The binder covers a largely nonpolar surface of a CoA-binding domain-containing protein from Bacteroidota, formed by helices and neighbouring loops. It is a nanobody, numbered here sequentially along the chain rather than by an antibody scheme. Every structure and binding effect described is predicted by computation, not measured.

Target sequence: MKRTLIIGASVNPSRYANIAANKLVAFGHQILLLGLKKGTLLGETIQTEKVNWENVDTVTLYINPTRQPEYYDYIISLNPKRVIFNPGTENAEFQSILLSKNIIPVEACTLVMLVTGQY

Starting nanobody: QVQLQESGGGLVQPGGSLRLSCAASGTDYGLYYMGWYRQAPGKERELVASILYDGRTNYAESVEGRFTISRDNVKNTLYLQMNSLKPEDTAMYYCRDEILDSWGQGTQVTVSS

Predicted structure:
């Protein structure tokens, strides 16, 4: 079980972040949700403010690179083991910063990792 | 909800070629992990080929070197190019979205002289 923060969470079922939330829960992972619009998904609240969560194993990014800088300090403060950069979210600057803080950057699709047993 | 529709099957002589298509509709997401499967009469459905979002492919040993999986993300279409067809390739061919666990209805390929 890997306690996972989704940044870019959405209640819209056509969004990859929504599908990822569903798959994470289906595979037995706890989810934490941060997005632009408040809502409820899988019994969890989508927060619109940066909550200081504890024991976050994984952060998975569903926000484009141009919006990531406002999250750098926040994500580092959570001290996750890894940060997943889903397709279209790759950010060499942030990946370099994460490495310097001993946080593993992963360029991969969360959904593919789940269904192939690589999560 | 995604809908998958296969086409391009038919009757072909041994040594011939066919190109199967699988059109995806009902959502605007990409084809991140897709596969072609086949089922011959009286046999279990088996994986023929798969393709990941980054272009990595996998092939059943029986088709490697003869079949090629590809996709067109603009058209939301998955392809299977089948060359050097053999009678043992005769089967109903299905496409599958491996993420959503969704199947098409299938297209028949018959290789016979």
């Amino acid at each position: 079980m890997k306690r996972t923060l989704i940044i870019g969470a959405s209640v819209n079922p056509s969004r990859y972040a929504n599908i990822a939330a569903n798959k994470l829960v289906a595979f037995g992972h706890q989810i934490l949700l941060l997005g632009l619009k408040k809502g409820t998904l899988l019994g969890e609240t989508i927060q619109t403010e940066k909550v200081n969560w504890e024991n976050v194993d994984t952060v998975t990014l569903y926000i484009n690179p141009t919006r990531q800088p406002e999250y750098y300090d926040y994500i580092i403060s959570l001290n996750p083991k890894r940060v997943i950069f889903n397709p279209g979210t790759e950010n060499a600057e942030f990946q370099s910063i994460l490495l310097s803080k001993n946080i593993i950057p992963v360029e991969a699709c969360t959904l593919v990792m789940l269904v192939t047993g690589q999560y | 909800q995604v809908q998958l529709q296969e086409s391009g099957g038919g009757l072909v002589q041994p040594g011939g070629s066919l190109r199967l298509s699988c059109a995806a509709s009902g959502t605007d997401y990409g084809l991140y992990y897709m596969g072609w499967y086949r089922q011959a009469p009286g046999k279990e459905r088996e994986l023929v080929a798969s393709i990941l979002y980054d272009g990595r492919t996998n092939y059943a040993e029986s088709v490697e070197g003869r079949f090629t999986i590809s996709r067109d993300n603009v058209k939301n279409t998955l392809y299977l190019q089948m060359n050097s067809l053999k009678p043992e390739d005769t089967a109903m061919y299905y496409c599958r979205d491996e993420i959503l666990d969704s199947w098409g209805q299938g297209t028949q390929v018959t290789v016979s002289s």

At the start, the binder's CDR1 lies against target Tyr16, with Tyr32 also reaching target Pro87 and Cys109, and Tyr33 resting on target Val115 and Thr116. In CDR2, Leu52 touches target Val112, while Tyr53 covers target Pro87, Cys109 and Val112. In CDR3, Ile99 meets target Leu111, Val112 and Val115. Each trial mutates the best design so far, the incumbent, and is compared with it.

## Trial 1

With G30K/L31F/D101E, the modelled interaction gets stronger. Binder Lys30 keeps glycine's backbone hydrogen bond to target Tyr16 and adds packing against it. Glu101, a methylene longer than the aspartate, forms a new salt bridge with target Lys23, while position 31 still makes no lasting contact. Binder Tyr29 and Leu52 loosen on target Tyr16 and Val112, respectively. The new contacts plausibly outweigh these losses, though the mutations cannot be credited separately. This becomes the incumbent.

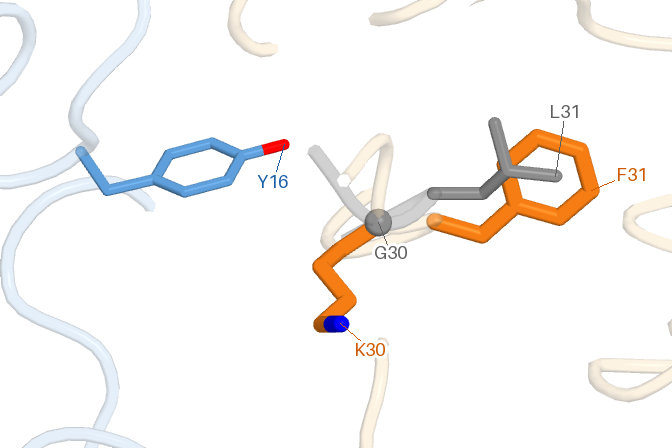
G30K and L31F near target Tyr16, with old side chains gray, new ones orange and target residues blue. Dashes in these pictures mark polar contacts in a single prediction; the description keeps to bonds found in a majority of the models.

## Trial 2

I99L makes the modelled interaction much weaker. Leucine keeps the packing on target Leu111, Val112 and Val115 and the backbone hydrogen bond to target Lys23. However, binder Lys30 stops packing on target Tyr16, and binder Tyr33 leaves target Thr116. Moving the side-chain branch outward may change how the whole nanobody sits. The incumbent stays.

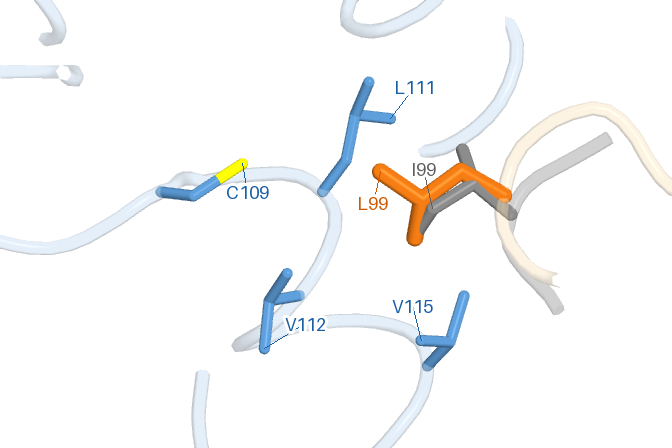
I99L beside target Cys109, Leu111, Val112 and Val115.

## Trial 3

Under K30G/Y53L/R56L/I99L, the modelled interaction weakens sharply. No reliable pose emerges, so new contacts cannot be read. The variant repeats the costly I99L, removes the lysine that lay on target Tyr16, and takes away the ring covering target Pro87. Binder Arg56 had no persistent contact. None of this is kept.

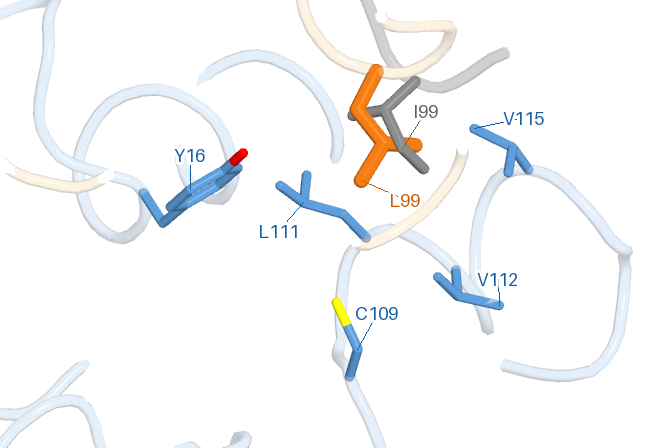
I99L with target Tyr16, Cys109, Leu111, Val112 and Val115.

## Trial 4

Y29W/K30V/Y32I/Y53I leaves the modelled interaction far weaker. Again the binder cannot be placed with confidence. Its Tyr32 and Tyr53 both covered target Pro87 and Cys109, and isoleucines probably cannot replace those broad rings, although the changes near target Tyr16 could also contribute. The incumbent holds.

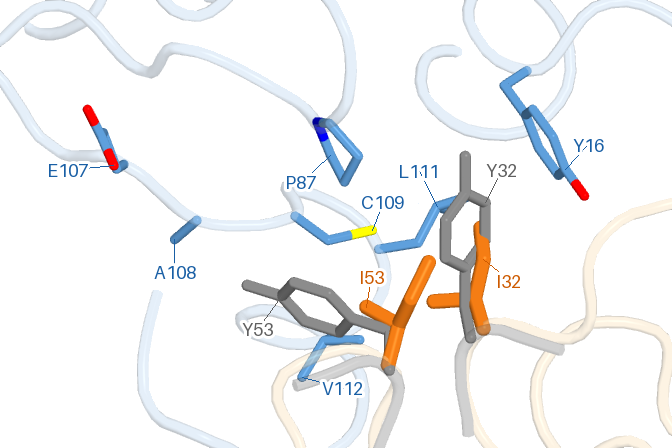
Y32I and Y53I around target Tyr16, Pro87, Cys109 and Val112.

## Trial 5

D54N/G55D/R56K/E98S strengthens the modelled interaction. Binder positions 54 to 56 make no regular contact before or after, and position 98 only grazes target Val115 either way. The gains are next door: binder Leu52 returns to target Val112, and Tyr53 adds packing on target Ala108. A subtly reshaped CDR2 could explain this, but no single mutation is isolated. The whole set is carried forward.

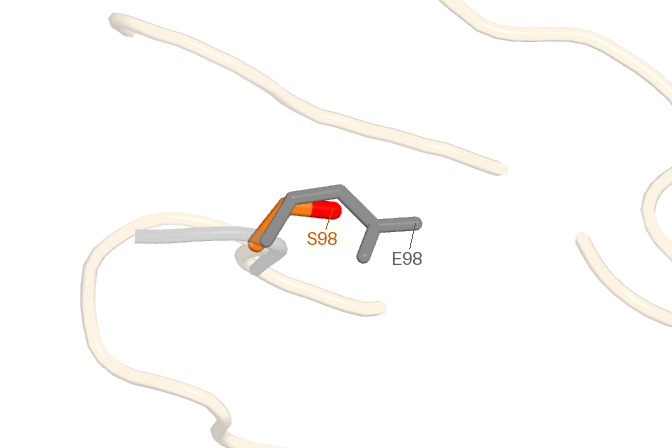
E98S, with no target residue close enough to be drawn.

## Trial 6

The combination K30Y/Y32L/L52V weakens the modelled interaction. Binder Tyr30 preserves the lysine's contacts with target Tyr16. Leu32 still reaches target Tyr16 and Cys109 but misses Pro87, and the shorter Val52 scarcely meets target Val112. Reduced nonpolar coverage is the likely cost, and the variant is dropped.

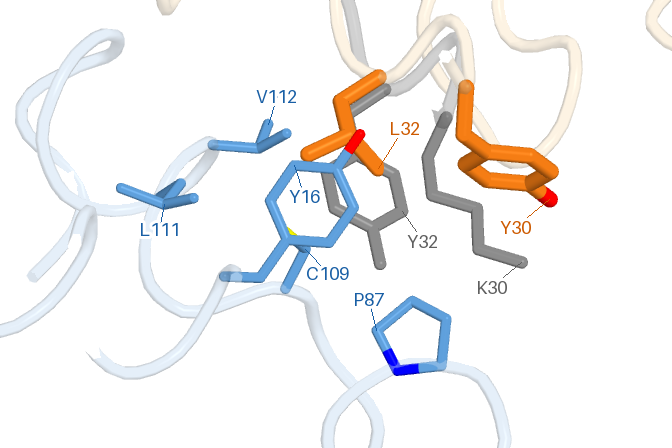
Y32L and K30Y near target Tyr16, Pro87 and Cys109.

## Trial 7

With Y29W alone, the modelled interaction becomes stronger. Tryptophan only brushes target Tyr16, as the tyrosine did, and binder Leu100 loses packing on target Ile19, so the contacts do not explain the gain. Trp29 joins the incumbent.

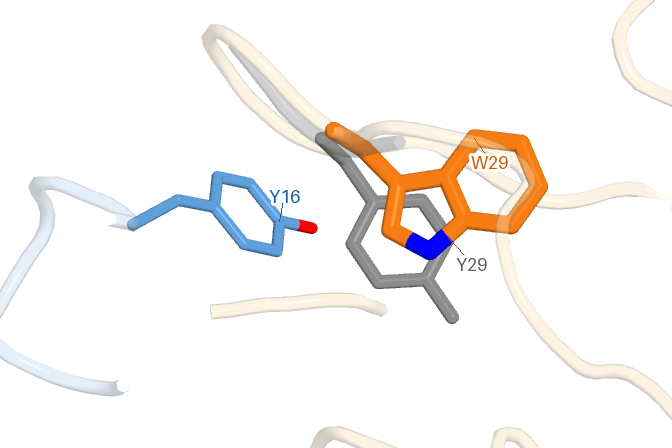
Y29W beside target Tyr16.

## Trial 8

D28L/K30R/Y53L gives a much weaker modelled interaction. Binder Arg30 keeps the contacts with target Tyr16, Leu28 picks up target Ser14, and Gln1 hydrogen-bonds to the backbone of target Pro13. But Leu53 merely grazes target Pro87, giving up the tyrosine's packing on Ala108, Cys109 and Val112 and its hydrogen bond to the Cys109 backbone. Binder Leu52 also leaves target Val112. Gains at the edge apparently cannot repay these losses, and the incumbent remains.

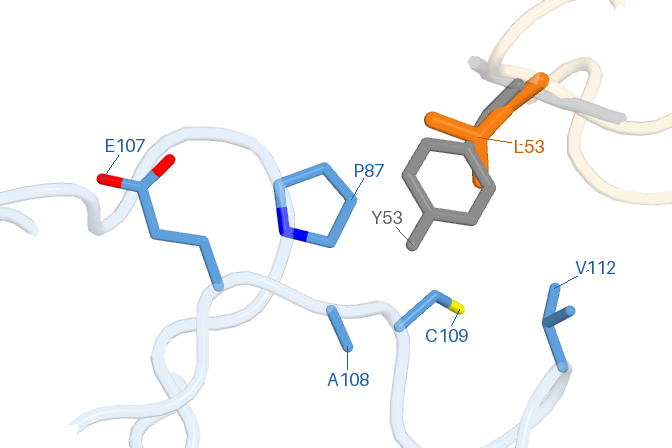
Y53L against target Pro87, Ala108, Cys109 and Val112.

## Trial 9

After L52I/Y53H/L100S, the modelled interaction is far weaker. Binder Ile52 still packs on target Val112. His53 covers target Pro87, Ala108 and Cys109 but loses Val112 and the hydrogen bond, suggesting that the smaller ring falls short. Ser100 gives up light contact with target Tyr16 and Ile19, while binder Trp29 gains Ile19. The set is discarded.

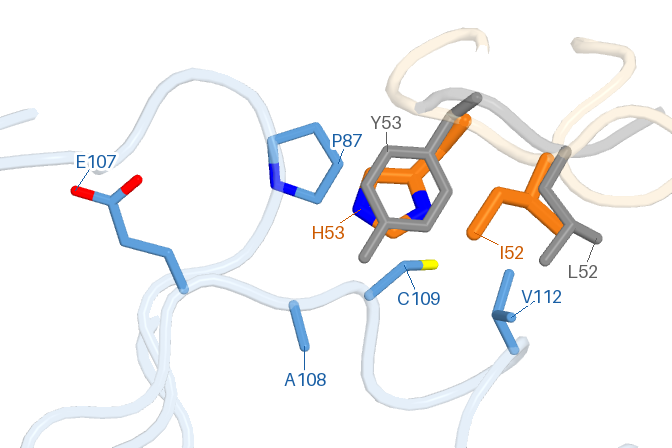
Y53H and L52I near target Pro87, Ala108, Cys109 and Val112.

## Trial 10

Y32N/Y53W/E101D greatly weakens the modelled interaction. Binder Trp53 retains the tyrosine's packing partners but not its hydrogen bond. Asn32 touches only target Cys109, losing Tyr16 and Pro87, and the shorter Asp101 makes no salt bridge to target Lys23. Binder Tyr33 also slips off target Thr116. Any of these losses could matter, and the incumbent stands.

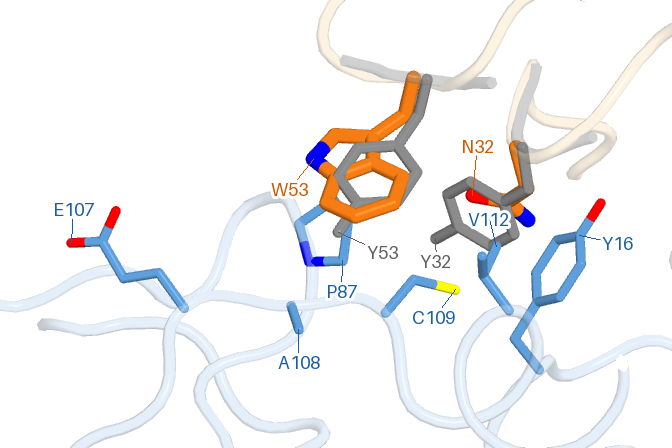
Y53W and Y32N among target Tyr16, Pro87, Ala108, Cys109 and Val112.

## Trial 11

With W29Y/Y33H/L100I/E101Q, the modelled interaction gets much weaker. There is no dependable pose to inspect. The variant undoes the helpful tryptophan, shrinks the ring that lay on target Val115 and Thr116, and removes the charge that paired with target Lys23. Their shares cannot be separated, and nothing is adopted.

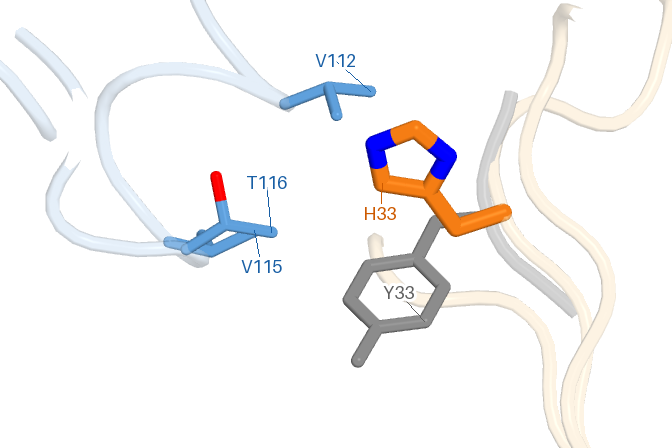
Y33H laid onto the earlier design's pose, near target Val112, Val115 and Thr116.

## Trial 12

Y32M/Y33N/I99F/L100Y produces a large weakening of the modelled interaction. The binder's placement becomes uncertain. Two of its interface tyrosines are gone, while bulkier rings enter CDR3, so lost packing and crowding near target Leu111 and Val115 are both plausible. The incumbent is unchanged.

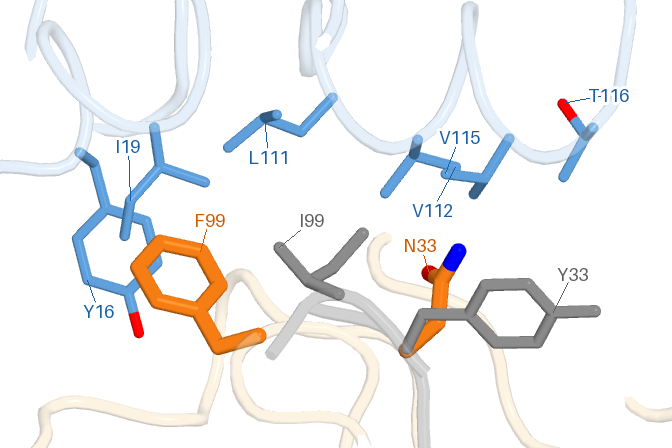
I99F and Y33N laid onto the earlier design's pose, near target Leu111, Val112, Val115 and Thr116.

## Trial 13

For W29Y/F31L/I99L, the modelled interaction is considerably weaker. The contacts of binder positions 29 and 31 remain faint or absent. Leu99 keeps the isoleucine's nonpolar partners and makes a backbone hydrogen bond to target Lys23, and Leu100 packs on target Ile19. Yet binder Tyr33 loses target Thr116, as it did with I99L alone. That mutation and the loss of Trp29 probably both contribute, and the variant is set aside.

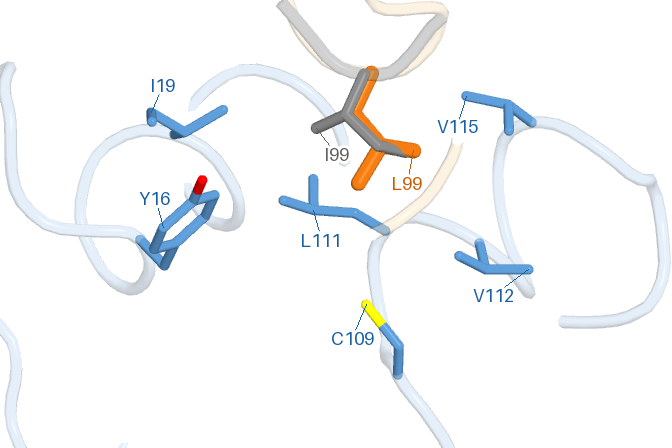
I99L among target Tyr16, Ile19, Leu111, Val112 and Val115.

## Trial 14

Y53V by itself makes the modelled interaction far weaker. Valine holds no lasting contact where the tyrosine spanned target Pro87, Ala108, Cys109 and Val112 and hydrogen-bonded to the Cys109 backbone. Nonpolar character without reach appears insufficient here. The binder keeps Tyr53.

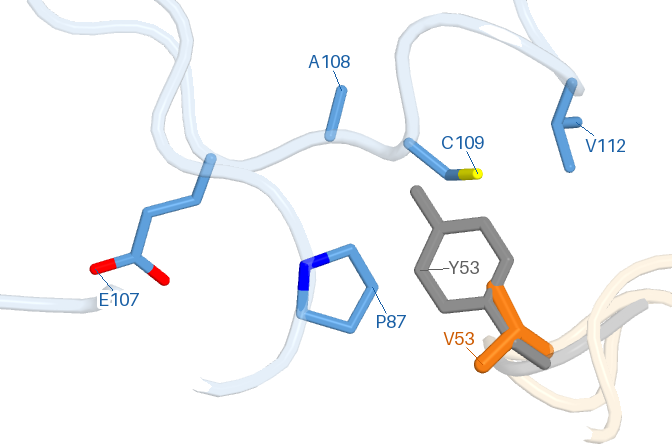
Y53V facing target Pro87, Ala108, Cys109 and Val112.

## Trial 15

With I99Y, the modelled interaction weakens steeply. No trustworthy pose remains. The isoleucine sat against target Leu111, Val112 and Val115, and since even leucine fares poorly, this site seems selective for shape, making a long aromatic side chain an unlikely fit. The binder retains Ile99.

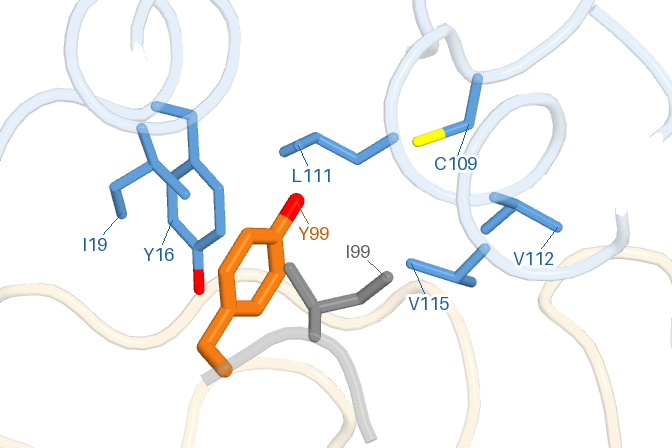
I99Y laid onto the earlier design's pose, beside target Leu111, Val112 and Val115.

## Trial 16

The single mutation Y33N yields a much weaker modelled interaction. The complex loses any well-defined arrangement. A small polar amide presumably cannot replace the ring lying across target Val115 and Thr116. Binder Tyr33 is kept.

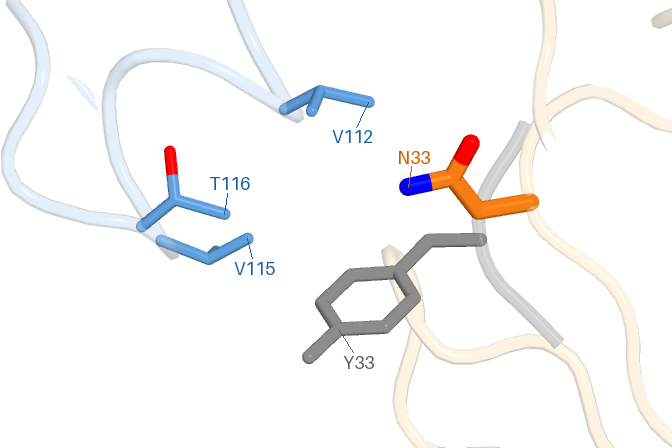
Y33N near target Val112, Val115 and Thr116.

## Trial 17

K30N/L52Y/I99T weakens the modelled interaction markedly. The binder again has no credible placement. Its Thr99 keeps isoleucine's beta branch but is smaller and more polar, probably a poor match for target Leu111, Val112 and Val115. Asn30 shortens the side chain on target Tyr16, and Tyr52 adds bulk by target Val112, so the cause is unresolved. The incumbent stays.

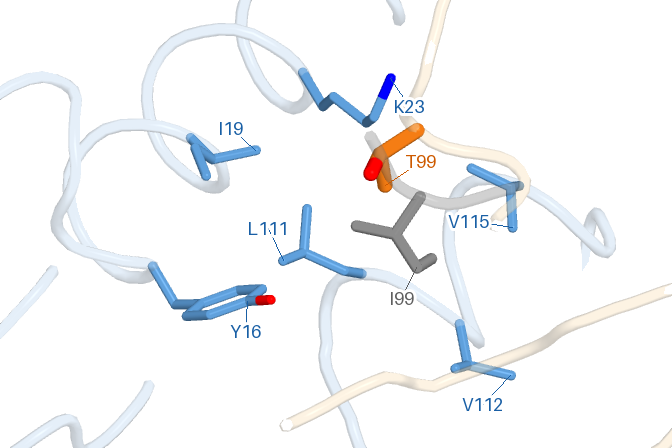
I99T laid onto the earlier design's pose, near target Lys23, Leu111, Val112 and Val115.

## The resulting design

The best design is the one from trial 7, carrying Y29W/G30K/L31F/D54N/G55D/R56K/E98S/D101E. Its modelled interaction is far stronger than that of the starting nanobody, and its interface is confidently predicted.

Final nanobody: QVQLQESGGGLVQPGGSLRLSCAASGTDWKFYYMGWYRQAPGKERELVASILYNDKTNYAESVEGRFTISRDNVKNTLYLQMNSLKPEDTAMYYCRDSILESWGQGTQVTVSS

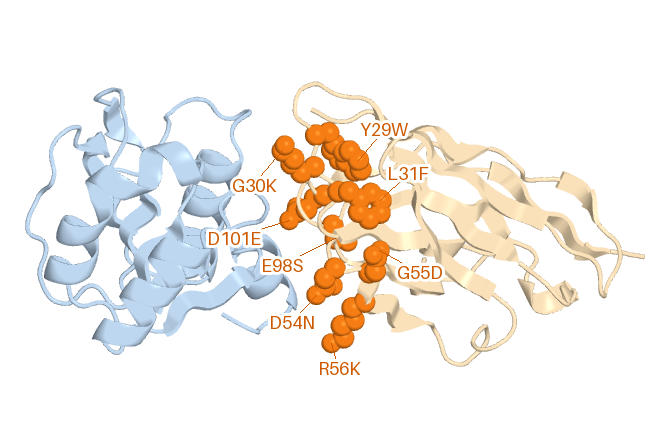
The final complex, with the target pale blue, the binder pale orange and side chains that differ from the start as orange spheres.

## What the target wants

The predictions favor tyrosine at binder position 53, covering target Pro87, Ala108, Cys109 and Val112 and hydrogen-bonding to the Cys109 backbone. They also favor Tyr33 over target Val115 and Thr116, and Ile99 against target Leu111, Val112 and Val115. Single substitutions at each of these positions are very costly in the models.

With less direct evidence, they favor binder Tyr32 spanning target Tyr16, Pro87 and Cys109, Leu52 on target Val112, a long side chain such as Lys30 on target Tyr16, and Glu101 reaching target Lys23. Binder Trp29 and the combined changes at 54 to 56 and 98 also help the modelled interaction, despite little direct contact.

The predictions argue against shrinking the interface tyrosines, shortening or neutralizing Glu101, and replacing Ile99, even with its isomer leucine.